# Redesigning a minibinder for a head decoration protein

The target is a head decoration protein from Alphaproteobacteria.

Target sequence: MPVLTQPPSMGDALKYELNPNYTRETVTLAEGTEYPAGAVLGRITVSGHYTFASHGGSDGAELAAGILLYPVDTRLAEATGILLARGPAILSRDALFYDGSIDDAAKIALKHTELTALGIVIRDSA

Starting minibinder: DRKKAILLRRFLLNPARLAKEYPEHFEEHMEVMREEIPETVEILEKLLEKYGVSEEEFFDILGEHIEEFRPFKGFSLEELEEFIERVLKER

Computed backbone of the complex, before any changes:
Amino acid sequence: MPVLTQPPSMGDALKYELNPNYTRETVTLAEGTEYPAGAVLGRITVSGHYTFASHGGSDGAELAAGILLYPVDTRLAEATGILLARGPAILSRDALFYDGSIDDAAKIALKHTELTALGIVIRDSA
Amino acid sequence: DRKKAILLRRFLLNPARLAKEYPEHFEEHMEVMREEIPETVEILEKLLEKYGVSEEEFFDILGEHIEEFRPFKGFSLEELEEFIERVLKER
Repeated sequence: MPVLTQPPSMGDALKYELNPNYTRETVTLAEGTEYPAGAVLGRITVSGHYTFASHGGSDGAELAAGILLYPVDTRLAEATGILLARGPAILSRDALFYDGSIDDAAKIALKHTELTALGIVIRDSA
Repeated sequence: DRKKAILLRRFLLNPARLAKEYPEHFEEHMEVMREEIPETVEILEKLLEKYGVSEEEFFDILGEHIEEFRPFKGFSLEELEEFIERVLKER
């Protein structure tokens, strides 16, 4: 029988996840950058593509819409990624990466509220 | 106001899906949401009291209307509440 291998994951940072078939979606990431595992992403309304969620924008990506589970490099072209799109799920706060516009604790807390409404709860590591 | 409606809609959609697809996990999820976003859950609780329905009844009904609810966009908080009221009248 063939052995199924999984791509690299966030390791122990994803503390709980109900069922990957329910909580995860395959999405397209916008061209132009490298996205680490743990990137907090939003969805651009016009294209339907995901990029780093921003603070203060108006293209749809100003609302956090999920968390990228594996690294994806889009510097040369758009590419697919695996998104944690909804809960029930719990992630470690220290595993997350943000756009440069999200540069203080209040802005980070707003993104956590947006993710928690999707059922994605962010907790401190013990 | 508009951000509150978006957050409330997001919060309602997941339990409605869980009630349909993973009912055995519904109560645990709601307990976590009460802990994590109590202000949003409080809005729901006021609606449940207003219309005299249990949380379980509410999400069973919303789940039956999931296809109508899922594409509904651009909600103000008032529009969202009007949608919920209409759906509950059909129970």

All structures and binding outcomes here are computed predictions, not measurements.

## Where the first two helices meet the target

The first variant is p.Leu18Val, in helix 1, where the binder's Leu18 rests against target Tyr22 and Pro88. The predicted affinity conferred by this mutation trails that of the parent sequence, meaning the best design so far.

Valine still reaches target Tyr22 but not Pro88. Nearby, binder Glu21 leaves target Tyr22, and the binder's own Tyr22 lets go of target Asn19. Valine is shorter than leucine and less comfortable in a helix, so it probably supports this patch less well.

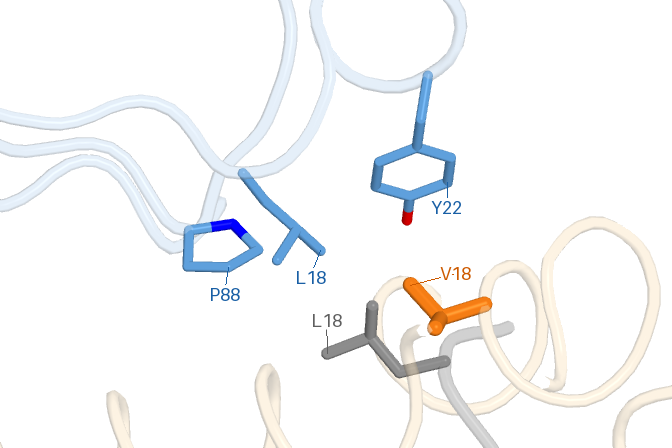
The p.Leu18Val site, with the old side chain in gray, the new one in orange, and target Leu18, Tyr22 and Pro88 in blue. These views use one predicted model apiece and draw its polar contacts as dashes; the discussion ignores those that don't recur across predictions.

Next comes p.Phe11Trp + p.Val32Glu. Binder Phe11 shares a backbone hydrogen bond with target Ala117, while Val32, in the binder's helix 2, only grazes target Val121. The way I read the prediction, the pair is a large loss for binding.

The binder can no longer be placed reliably, so its new contacts are unknown. Tryptophan may crowd a spot where the two backbones meet, or the new charge may be unwelcome. This variant cannot separate the two.

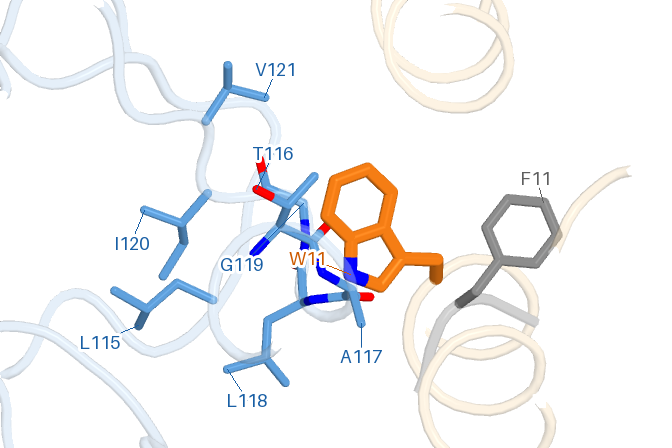
The p.Phe11Trp site beside target residues Leu115 to Val121, with the variant overlaid on the parent's pose.

In p.Met33His, the residue replaced is a helix 2 methionine lying against target Gly119. Under this mutation, the binder's modelled affinity moves sharply downward.

Again no trustworthy binding arrangement emerges. Glycine has no side chain, so a flexible, nonpolar methionine can settle close to its backbone. A stiffer, more polar histidine likely cannot do the same.

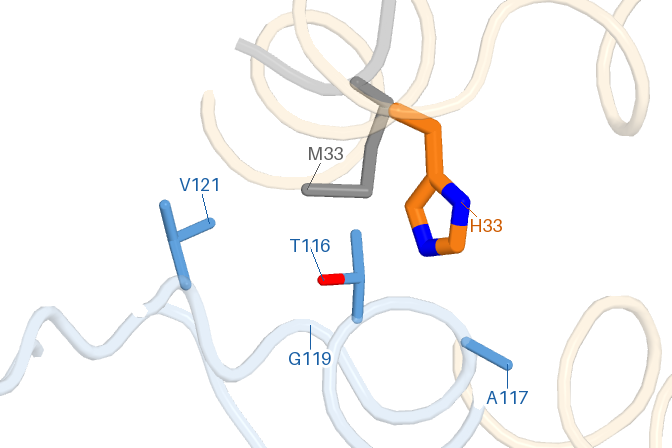
The p.Met33His site with target Thr116, Ala117, Gly119 and Val121.

## Helix 5 and the patch around target Tyr22

The mutation p.Glu81Asp shortens an acidic side chain in helix 5 that has no lasting contact with the target. The computed affinity it confers exceeds that of the parent sequence, and Asp81 is carried forward.

Aspartate does not engage the target either. Elsewhere, binder Arg17 settles against target Arg86, and binder His25 and Glu28 gain hydrogen bonds to target Asn19 and Tyr16, respectively. Meanwhile binder Leu18 leaves target Pro88, binder Glu21 leaves target Tyr22, and binder Tyr22 loses its hydrogen bond to target Asn19. These trades do not clearly explain the gain.

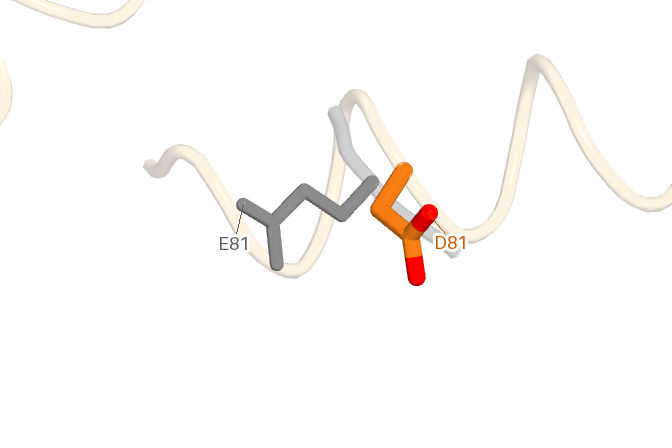
The p.Glu81Asp site, with no target residue near enough to draw.

Back in helix 1, p.Asn14His + p.Leu18Gln alters neighboring turns. Binder Asn14 lies against target Tyr22 and hydrogen bonds both to it and to the target backbone at Gly87 and Leu118. Binder Leu18 now touches target Leu18 and Tyr22. As I see it, this pair is a predicted loss for binding.

His14 keeps the hydrogen bonds to target Tyr22, adds one to Arg86 and touches Leu118, but the bonds to the target backbone disappear. Gln18 touches only target Tyr22. Losing asparagine's compact polar fit could be costly, as could making position 18 polar, and neither can be blamed alone.

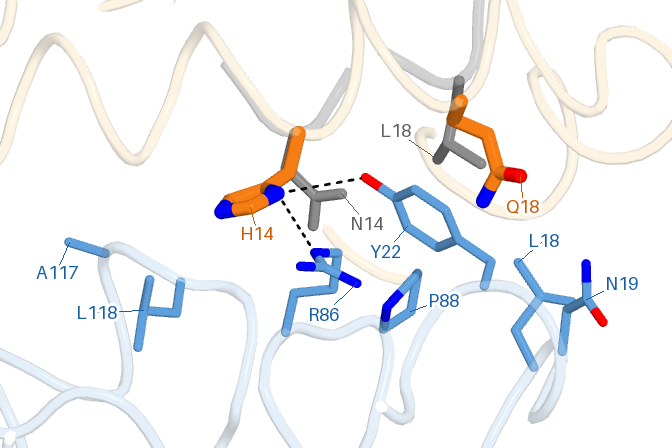
The p.Asn14His + p.Leu18Gln sites, with target residues including Leu18, Tyr22, Arg86 and Leu118.

The variant p.Leu18Phe + p.His25Glu replaces the same leucine along with binder His25, which sits in helix 2 against target Leu18 and Asn19 and hydrogen bonds to the latter. Under these mutations, expected affinity moves far downward.

There is no dependable model of the complex to inspect. A bulky ring at position 18, a negative charge beside the target's nonpolar Leu18, or both could be responsible.

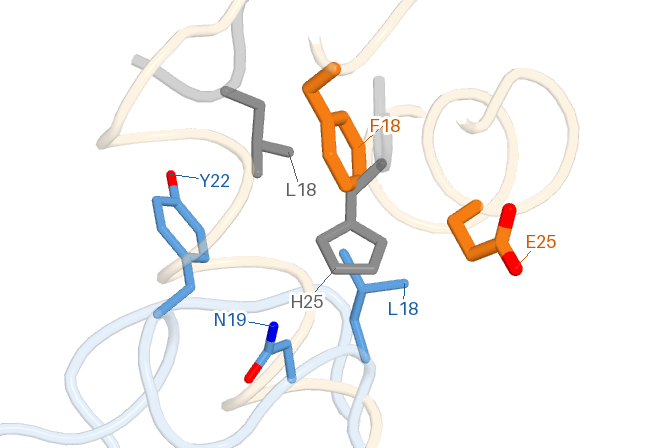
The p.Leu18Phe + p.His25Glu variant overlaid on the parent's pose, with target Leu18, Asn19 and Tyr22.

With p.His25Ala + p.Val32Ser, two helix 2 side chains shrink: that same histidine, and a valine that in this parent touches target Tyr16 and Pro88. The predicted affinity conferred by the pair roughly equals that of the parent sequence, which stays in place.

Ala25 keeps contact with target Leu18 but not Asn19, and Ser32 merely brushes target Val121. Binder Leu18 regains target Pro88, while binder Arg10 loses its hydrogen bond to the backbone of target Glu114. Neither replaced side chain seems essential, although gains and losses may be cancelling.

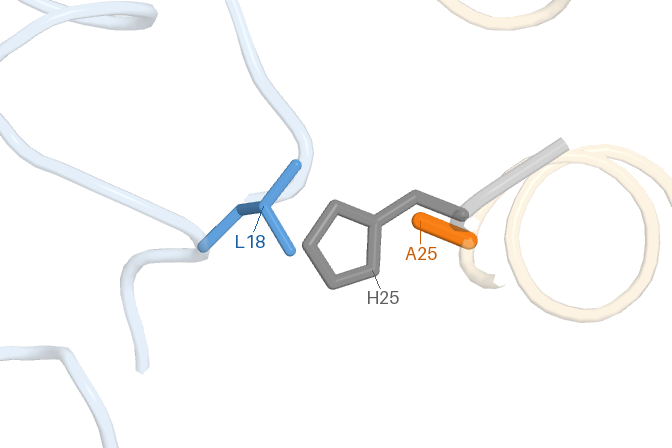
The p.His25Ala site beside target Leu18, with the parent binder overlaid on the new pose.

The mutation p.Leu18Arg puts a long, charged side chain where the binder's leucine meets target Leu18 and Tyr22. To my eye, it is a major loss for predicted binding.

The binder's position on the target becomes uncertain. A plausible reason is that arginine is too long for this largely nonpolar patch, and that its charge is costly to shield from water.

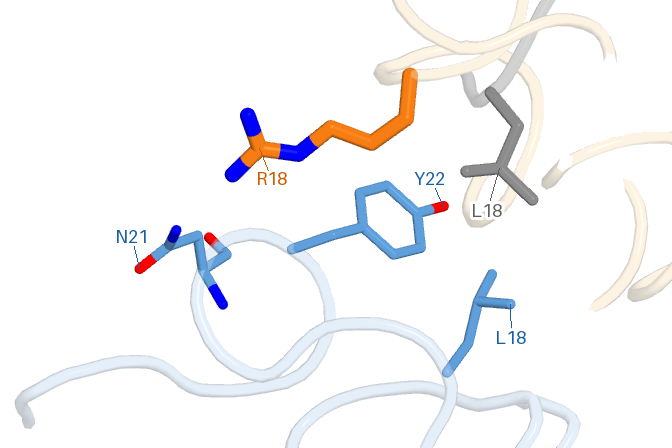
The p.Leu18Arg variant overlaid on the parent's pose, with target Leu18, Asn21 and Tyr22.

## The tip of helix 1 and the supporting scaffold

Near the binder's N terminus, p.Lys3Tyr replaces a lysine that lies along target Glu114 and forms a salt bridge with it. Under this mutation, computed affinity moves upward, and Tyr3 joins the parent sequence.

Tyrosine still lies along target Glu114, now with a hydrogen bond, and also reaches target Leu63. Exposed salt bridges often contribute little because water competes for both charges. The ring probably does better by covering nonpolar surface while keeping a polar link.

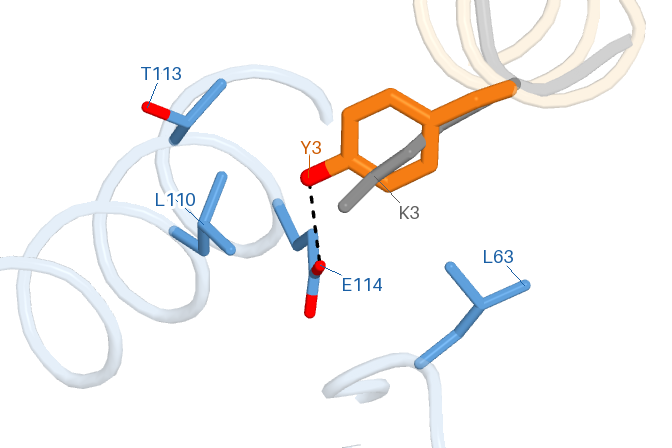
The p.Lys3Tyr site with target Leu63, Leu110, Thr113 and Glu114.

In helix 3, p.Ile43Leu changes a residue with no persistent target contact. The modelled affinity it confers is about equal to that of the parent sequence, so Ile43 stays. Leucine makes no steady contact either, and the scaffold presumably accommodates these similar side chains equally well.

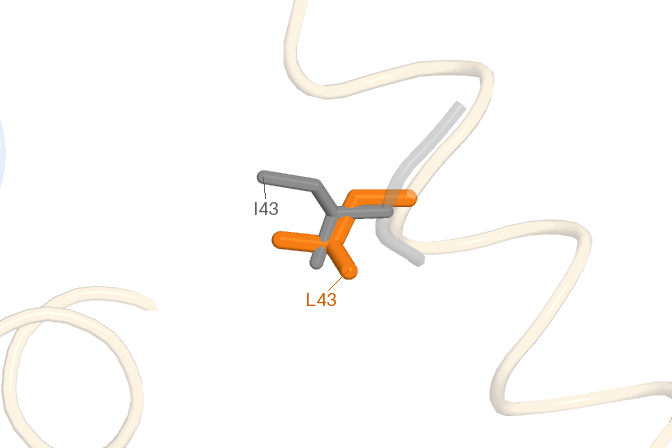
The p.Ile43Leu site, with no target residue within drawing range.

The variant p.Pro15Ala + p.Phe75Asn changes a proline in helix 1 and a phenylalanine in a loop, neither in regular contact with the target. The way I see it, the pair is a predicted gain for binding, and both mutations are kept.

The new residues also stay off the target. However, binder Tyr3 now touches target Leu110 and hydrogen bonds to its backbone, and the backbone of binder Leu18 bonds to target Tyr22. Binder His25 and Glu28 lose their hydrogen bonds to target Asn19 and Tyr16. Proline lacks the amide hydrogen a regular helix uses, so its removal may let helix 1 sit better, but the loop mutation could equally be responsible.

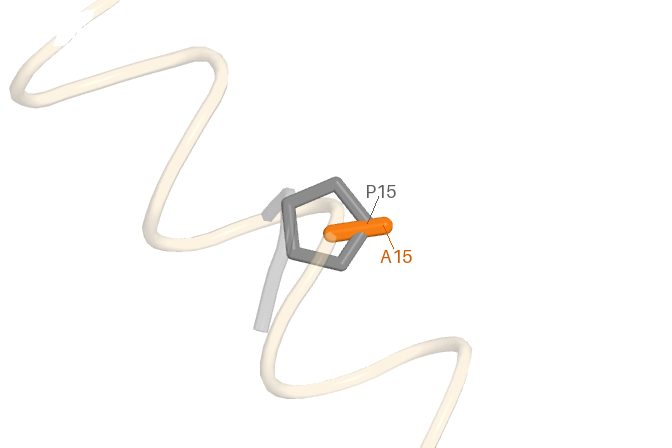
The p.Pro15Ala site, with no target residue close enough to show.

## Along the contact faces of helices 1 and 2

The mutation p.Met33Thr puts a short, branched side chain in place of the methionine covering target Gly119. Under it, the binder's expected affinity moves downward.

Thr33 only skims target Thr116. Across the interface, binder Asn14 loses its hydrogen bonds to target Tyr22, and binder Leu7 leaves target Ala117. Together with the histidine result, this suggests that the site needs methionine's flexible, nonpolar reach.

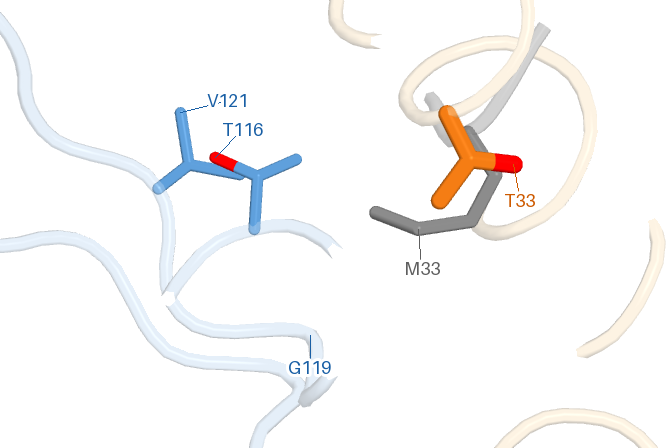
The p.Met33Thr site with target Thr116, Gly119 and Val121.

Now p.Leu18Phe appears alone. In the current parent, binder Leu18 touches target Tyr22 and Pro88, and its backbone hydrogen bonds to that tyrosine. The predicted affinity conferred by phenylalanine trails that of the parent sequence.

The ring reaches target Leu18, Tyr22 and Pro88, but contacts fall away farther along the helix. Binder Tyr3 leaves target Leu63, and target Ala117 loses both its contact with binder Leu7 and its backbone bond to binder Phe11. The larger ring may be nudging helix 1 out of place, so a richer local contact need not make a better interface.

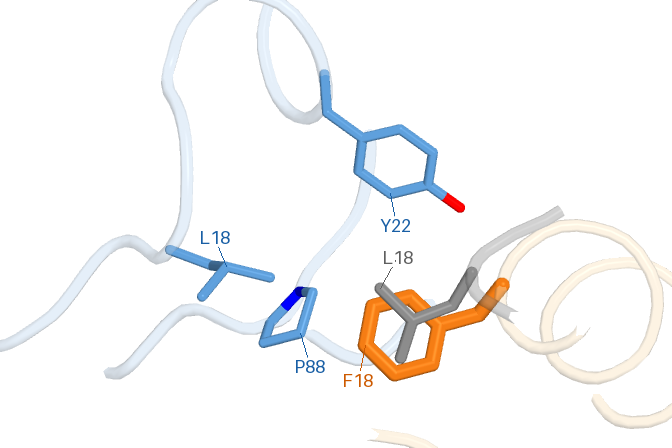
The p.Leu18Phe site with target Leu18, Tyr22 and Pro88.

The single mutation p.His25Ala trims a histidine that now touches only target Leu18. As I read it, this is a non-event for predicted binding, and the parent sequence is unchanged. Alanine keeps the same contact, suggesting that the histidine ring adds little.

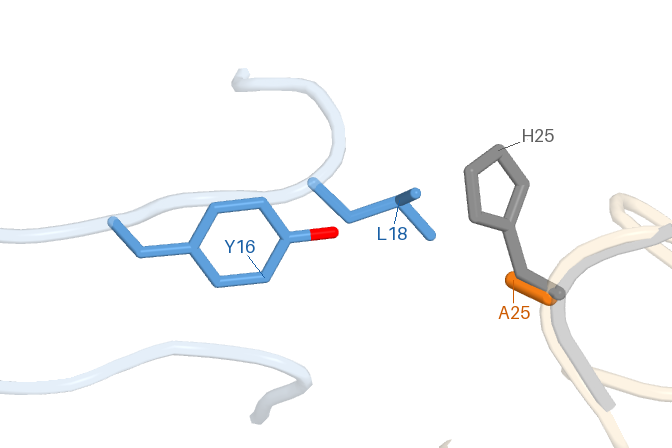
The p.His25Ala site with target Tyr16 and Leu18.

On its own, p.Val32Glu replaces a valine in glancing contact with target Val121. Under this mutation, modelled affinity hardly moves, and Val32 stays.

Glu32 leans on target Val121 and forms a salt bridge with target Arg123, perhaps only repaying the cost of drawing those charges out of water. This tolerance points to tryptophan as the likelier problem in p.Phe11Trp + p.Val32Glu, though that variant has a different parent.

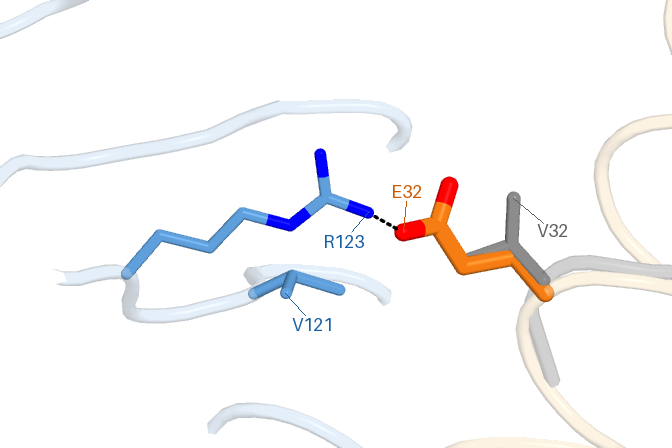
The p.Val32Glu site with target Val121 and Arg123.

In helix 1, p.Ile6Ser swaps an isoleucine resting on target Leu63 for a small polar residue. The way I see it, this is a loss for computed binding.

Serine scarcely reaches that leucine. Binder Arg10 now touches it, but gives up its contact with target Ala117 and its hydrogen bond to the backbone of target Glu114. Isoleucine likely both covers a nonpolar spot and helps keep the arginine in position.

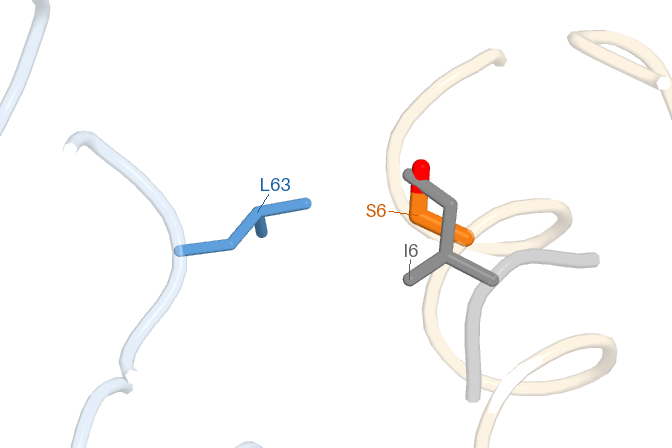
The p.Ile6Ser site with target Leu63.

## The whole interface

The best design carries p.Lys3Tyr + p.Pro15Ala + p.Phe75Asn + p.Glu81Asp. It is predicted to bind far better than the starting sequence, and its interface is modelled with confidence.

Final sequence: DRYKAILLRRFLLNAARLAKEYPEHFEEHMEVMREEIPETVEILEKLLEKYGVSEEEFFDILGEHIEEFRPFKGNSLEELDEFIERVLKER

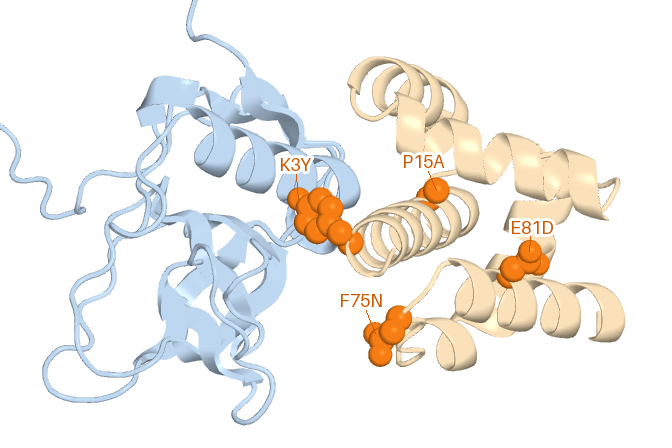
The final complex, with the target in pale blue, the binder in pale orange and the mutated side chains as orange spheres.

The predictions favor a binder whose helix 1 combines nonpolar packing with hydrogen bonds to the target backbone. At one end, they prefer tyrosine to lysine at binder position 3, spanning target Leu63, Leu110 and Glu114, and a substantial nonpolar residue at position 6. Binder Leu7 adds packing against target Thr113, Glu114 and Ala117. In the middle, binder Arg10 bonds to the target backbone at Ala64 and Glu114, binder Phe11 at Ala117, and binder Asn14 at Gly87 and Leu118. These look worth preserving, although none is mutated alone.

Binder position 18 favors a medium-sized nonpolar side chain against target Tyr22 and Pro88, with leucine ahead of valine, phenylalanine and especially arginine. In helix 2, position 33 favors methionine over target Gly119, and histidine and threonine are best avoided there. Tryptophan at 11, histidine at 14, glutamine at 18 and glutamate at 25 are suspect, but appear only in paired mutations.

There is more freedom at binder position 25, which accepts alanine, and at 32, where an added salt bridge brings no predicted benefit. Away from the contact face, the predictions favor Asp81 and the combination of Ala15 with Asn75, for reasons the contacts leave unsettled.